The target was UPF0367 protein CBM981_3131 from Synechococcales, with this sequence: MGANPVAAMYIVELSLKLSPMPVAVQRKELTDAQSLYATVRQALEGEGPKVLELTCEKEADKKVSLLTSEVVAVQMYEKSASASSGKRPGFSFDS

The starting minibinder had this sequence: GEIVTYFLREFADRNRPRFEAHVRAARRAGFPARLVGHTIRVRYRSREGLERYFRAFRRLLAELEAQ

Predicted starting complex, target first:
């Protein structure tokens, strides 16, 4: 019987030139996050699509389309899963 | 944990002194941090650390957008 996994999630987050709100999506596996990060990085280097479509494994119905030209940076990091003492709702960077 | 950030090349090149200042400030605040080419790598130990770093990071972006 499976418990809800409190597994680490990996975040790929895009900073935009004209918006203070970044766009973030999540991946359960590090390699999937690395692959998405690499795809976005290649697009920023001019070797990828002009439109980026981003999906999120935490939010299955989330789909975001962005113009590559709007992106100034891509970040990848592990969202902490240490919830042993933290009962607070997760603080979202996408207010 | 570790956060890896890659910046658009011309954006990073045009703003390199500010990026270097940001990394130095992160180091002074206790975050192991490196700027290599167009990539900043920062280590953090807690959720609170991550949140604190992101406030500084968003301040960086806001300053660059204001120029």
């Amino acid at each position: 019987m499976g418990a809800n996994p409190v597994a680490a999630m990996y975040i790929v987050e895009l900073s935009l030139k004209l918006s203070p709100m970044p766009v973030a999506v999540q991946r359960k596996e590090l390699t999937d996050a690395q692959s998405l990060y690499a795809t976005v990085r290649q697009a920023l280097e001019g070797e990828g699509p002009k439109v980026l479509e981003l999906t999120c494994e935490k939010e299955a119905d989330k789909k975001v389309s962005l113009l590559t030209s709007e992106v100034v940076a891509v970040q990848m990091y592990e969202k902490s899963a240490s919830a042993s003492s933290g009962k607070r709702p997760g603080f979202s960077f996408d207010s | 944990g570790e956060i890896v950030t890659y910046f658009l090349r011309e954006f990073a090149d045009r703003n390199r002194p500010r990026f270097e200042a940001h990394v130095r400030a992160a180091r002074r605040a206790g975050f192991p941090a490196r700027l290599v080419g167009h990539t900043i790598r920062v280590r953090y130990r807690s959720r609170e650390g991550l949140e604190r770093y992101f406030r500084a990071f968003r301040r960086l972006l806001a300053e660059l957008e204001a120029q």

Every structure and every effect on binding here was a computational prediction, not a measurement.

We begin with E65→A, in the binder's second helix. Predicted affinity following this replacement turned out essentially unchanged. The glutamate had rested against target K17, while alanine made no lasting contact, so that interaction appeared dispensable. The starting design remained the template, meaning the best design so far, on which the next trial was built.

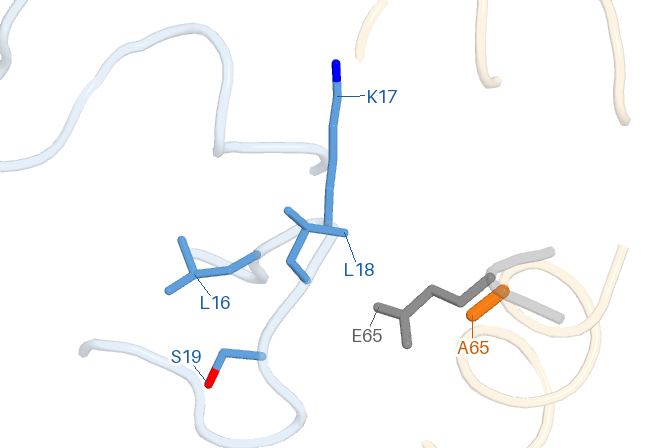
E65→A, with the old side chain in gray, the new one in orange and target L16, K17, L18 and S19 in blue. Here and below, any dashes link polar atoms that lie close in one sampled model; the description keeps to bonds found in a majority of the models.

Trial 2 paired Y6→L in the first strand with T39→D in the third. Modelled target engagement was reduced relative to the template. The tyrosine had lain against target Y37, R41, L44, E45 and V74 and hydrogen-bonded to E45. Leucine kept the backbone pairing with V74, but lost the E45 bond and the packing against Y37 and V74. The aspartate, meanwhile, gained a salt bridge to target R41. Losing the large, polar-tipped ring was a plausible cause, although neither replacement was tested alone. Both were dropped.

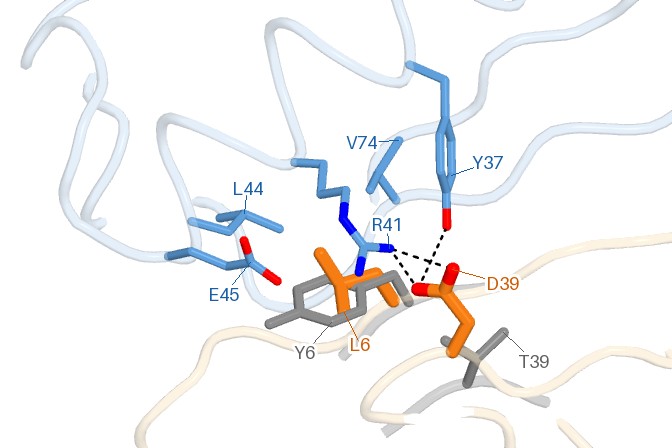
Y6→L and T39→D, with target Y37, R41, L44, E45 and V74.

Following F7→L, in the first strand, the binder of trial 3 was predicted to bind more strongly. Phenylalanine had packed against target A73, whereas leucine only grazed V72 and A73. A smaller side chain may have let the strand settle more comfortably, but the contacts themselves did not explain the gain. L7 entered the template.

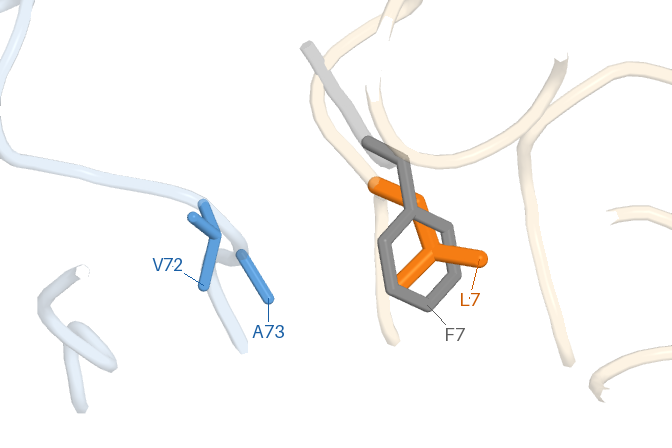
F7→L beside target V72 and A73.

Trial 4 placed R9→P at the start of the first helix, and computed affinity turned out higher. Arginine had only brushed target E45, and proline did no more with target L44. Because proline restricts the backbone and often suits a helix's first turn, it may have steadied the junction with the binding strand. P9 was carried forward.

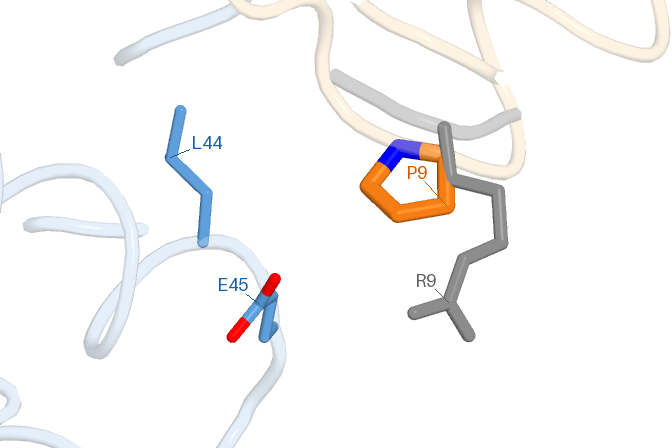
R9→P near target L44 and E45.

In trial 5, T5→I in the first strand left predicted engagement comparable to the template's. Threonine had both touched and hydrogen-bonded to target Q75. Isoleucine, similarly branched but lacking a hydroxyl, kept only the packing, while binder Y6 gained contact with target V74. The hydrogen bond seemed either minor or compensated, and the template kept T5.

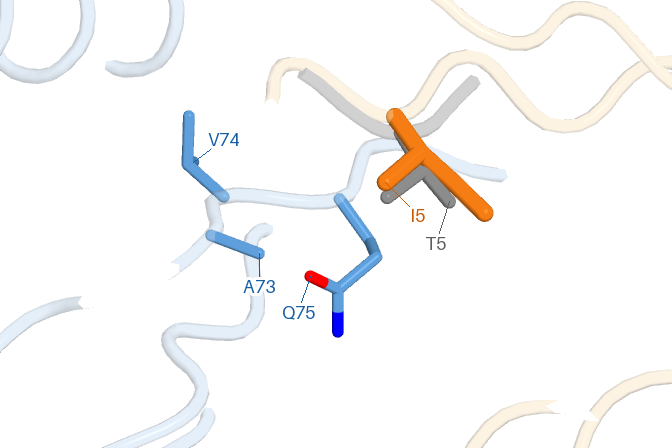
T5→I alongside target A73, V74 and Q75.

Following R58→Q in the second helix, the trial 6 binder was expected to bind about as strongly as before. Glutamine preserved a hydrogen bond to target S15 but gave up arginine's salt bridge to E13 and contact with P22. Nearby, binder F54 traded target Y77 for E13, and binder I3 reached target Q75. The charge pair apparently was not essential. The template stood.

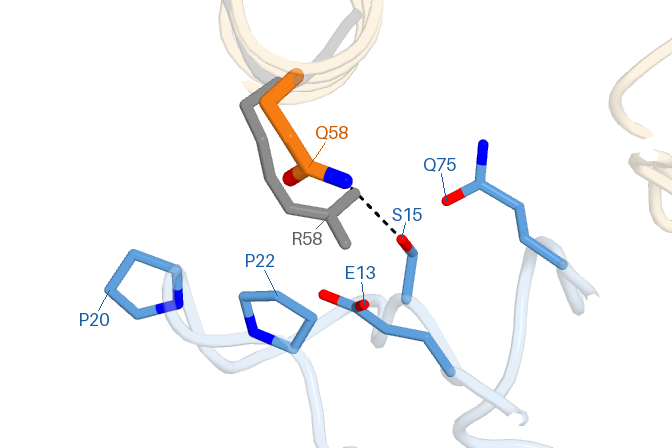
R58→Q, with target E13, S15, P20, P22 and Q75.

Trial 7 combined T5→I with Y44→S in the third strand. Predicted affinity turned out lower. Isoleucine again lost the hydrogen bond to target Q75. The tyrosine had bonded to the backbone of target E78 and leaned on A81, and the much shorter serine reached neither. The binder also shifted, separating its L50 from target Y77 and its R58 from target P22. Since T5→I alone had been neutral, the loss pointed to Y44→S, at least in this combination. Neither was kept.

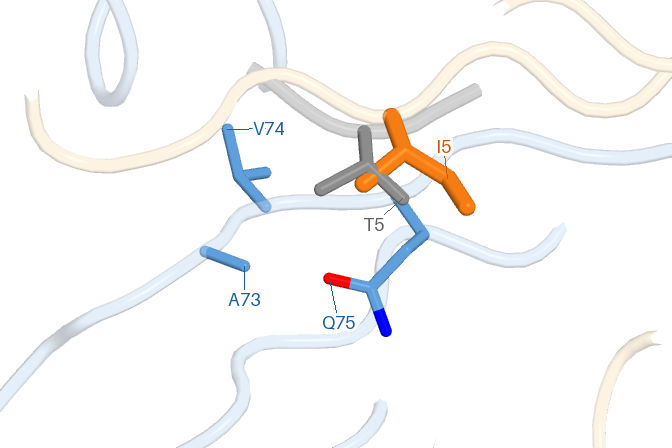
T5→I in trial 7, with target A73, V74 and Q75.

Trial 8 brought E51→H and F54→L into the second helix, and modelled engagement improved over the template. Position 51 had no stable target contact before or after. At 54, phenylalanine had met target Q75 and Y77, while leucine met only Y77. Shedding a bulky ring or a negative charge might have helped, but the contacts offered no clear explanation, and the credit could not be divided. Both replacements joined the template.

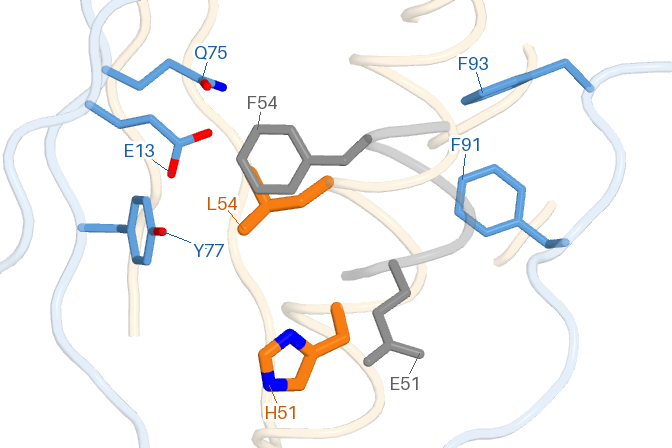
F54→L and E51→H, with target E13, Q75, Y77, F91 and F93.

After F11→Y in the first helix, trial 9 gave a binder predicted to hold the target about as well as before. Either ring sat against target V72, and the added hydroxyl found no hydrogen-bond partner on the target. F11 stayed.

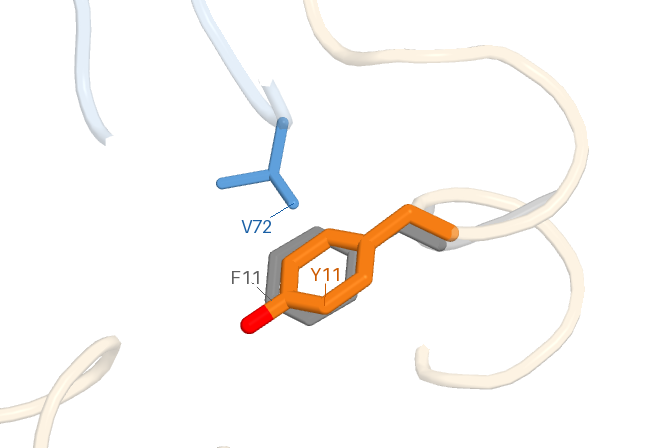
F11→Y next to target V72.

Trial 10 made R47→V and L54→S, both in the second helix. Computed affinity turned out much the same. Valine only skimmed target A83, where arginine had packed, and the small, polar serine lost leucine's contact with target Y77. Binder I3 picked up target Q75. This suggested that leucine's packing at 54 was not critical. The template was unchanged.

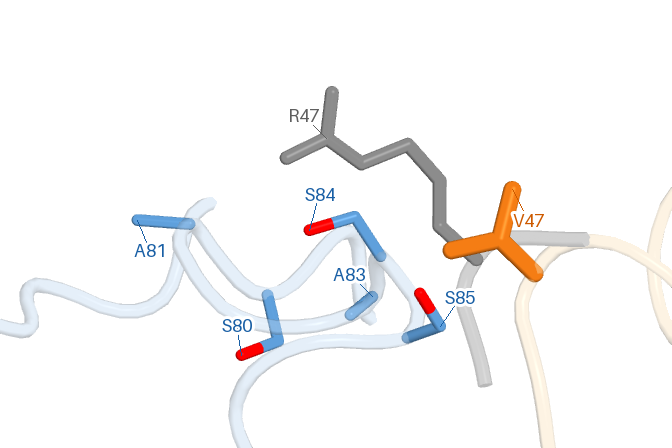
R47→V, with target S80, A81, A83, S84 and S85.

With L8→A, in the loop after the first strand, predicted engagement in trial 11 was comparable to the template's. Alanine lost leucine's reach to target L44, and the binder moved, yet the packing and backbone hydrogen bond with target V72 survived. The backbone may therefore have mattered more here than side-chain size. L8 was retained.

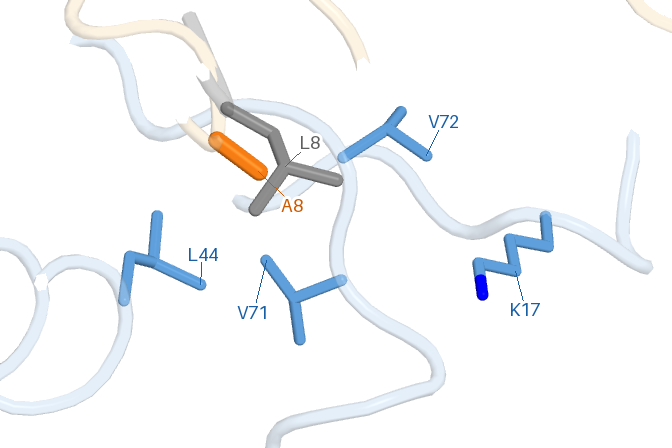
L8→A, with target K17, L44, V71 and V72.

Following L50→E in the second helix, the trial 12 binder was modelled as binding about as tightly as before. Glutamate lay against target Y77 as leucine had, perhaps using its methylene groups in place of leucine's nonpolar surface. The template kept L50.

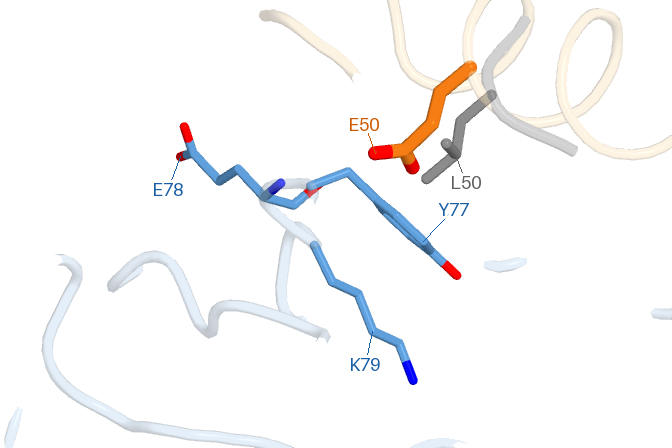
L50→E beside target Y77, E78 and K79.

In trial 13, expected affinity following L54→I turned out unchanged. The two isomers each touched target Y77, and binder I3 added contact with target Q75. Moving the branch point seemed to matter little, and L54 remained.

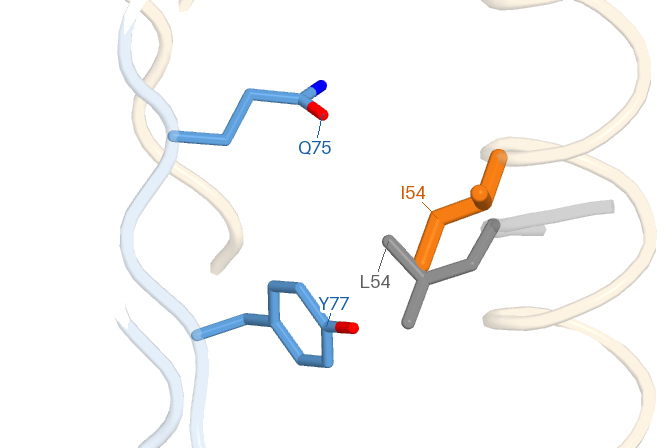
L54→I, with target Q75 and Y77.

Trial 14, Y53→I in the second helix, left computed engagement level with the template's. Tyrosine had made only glancing contact with target Q75, so there was probably little to lose when isoleucine made no regular contact at all. Binder F57 gained a contact with target A73. The replacement was not adopted.

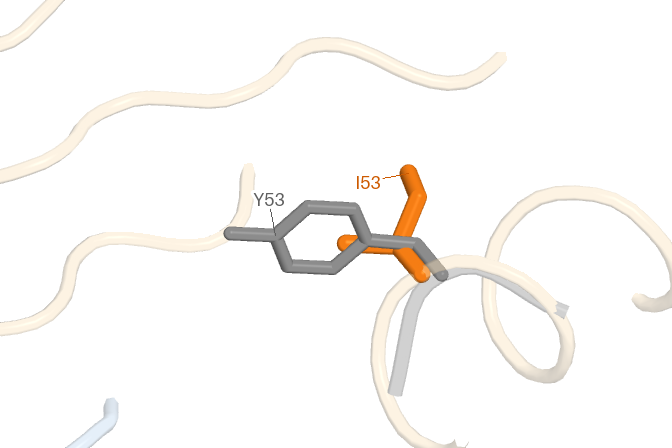
Y53→I, with the old binder superimposed on the new pose and no target residue near enough to draw.

Following L54→V in trial 15, the binder was predicted to bind about as strongly as the template. The shorter valine left target Y77 and just grazed E13, the binder repositioned, and its I3 again met target Q75. That contact had also appeared with serine and isoleucine at 54, so neighboring packing may have absorbed these changes. Leucine stayed.

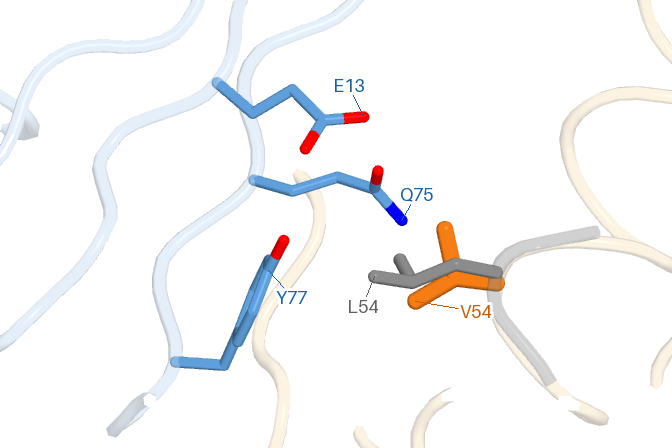
L54→V, with target E13, Q75 and Y77.

Trial 16 introduced R47→M, and modelled affinity came out about the same. Arginine had rested on target A83, whereas methionine, also long and flexible but uncharged, settled against target K79 and S80. One contact patch seemed as serviceable as the other, and R47 was kept.

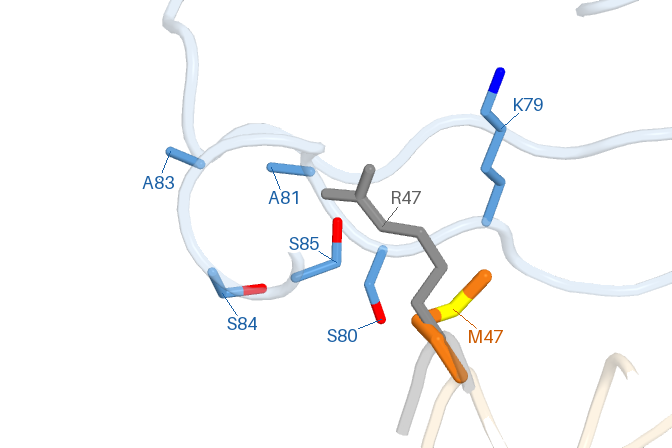
R47→M, with target K79, S80, A81, A83, S84 and S85.

Trial 17 joined R47→D with A56→R, also in the second helix. Predicted engagement was comparable to the template's. Aspartate only lightly touched target K79, S80 and A83, and the arginine at 56 lost alanine's contact with target F93. Even a charge reversal was tolerated in this pairing, suggesting that these contacts with the target's tail contributed little. Neither replacement was carried forward.

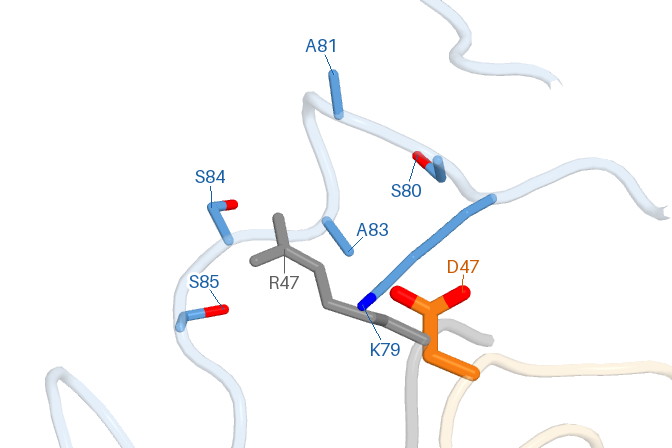
R47→D, with target K79, S80, A81, A83, S84 and S85.

The best design overall was therefore the template from trial 8, carrying F7→L, R9→P, E51→H and F54→L. It was predicted to bind far better than the starting design, with a confidently modelled interface.

Its sequence was: GEIVTYLLPEFADRNRPRFEAHVRAARRAGFPARLVGHTIRVRYRSREGLHRYLRAFRRLLAELEAQ

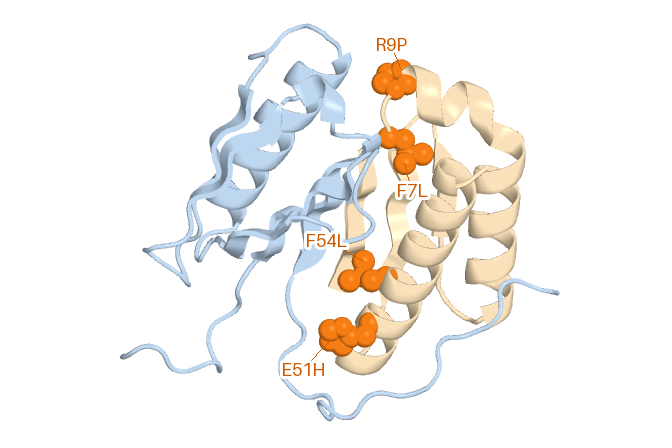
The final complex, with the target in pale blue, the binder in pale orange and the side chains that differ from the start as orange spheres.

So what did this target want from a binder? The predictions favored a strand laid along the target's own, with the backbones of binder V4, Y6 and L8 hydrogen-bonded to target M76, V74 and V72. They also favored tyrosines at binder positions 6 and 44. Y6 spread across the target helix bearing Y37, R41, L44 and E45, and Y44 reached the backbone of target E78. A ring able to hydrogen-bond appeared to suit each site. Smaller side chains there were the thing to avoid, although each was tested only alongside another replacement.

Beside that core, the predictions preferred leucine to phenylalanine at binder position 7 and proline to arginine at 9, though neither winner made much target contact. Histidine at 51 with leucine at 54 was favored as a pair, and isoleucine or valine then served about equally at 54.

The rest of the binding face set binder I3, L50 and L54 against target Y77, binder T5 and F57 against target Q75, and an aromatic ring at binder position 11 against target V72. I3 and F57 were never varied. Binder positions 5, 8, 11, 47, 50, 53, 56, 58 and 65 accepted other side chains without a predicted gain. Overall, the predictions favored preserving the strand pairing and the tyrosines at 6 and 44, then tuning the size and backbone preferences of the residues around them.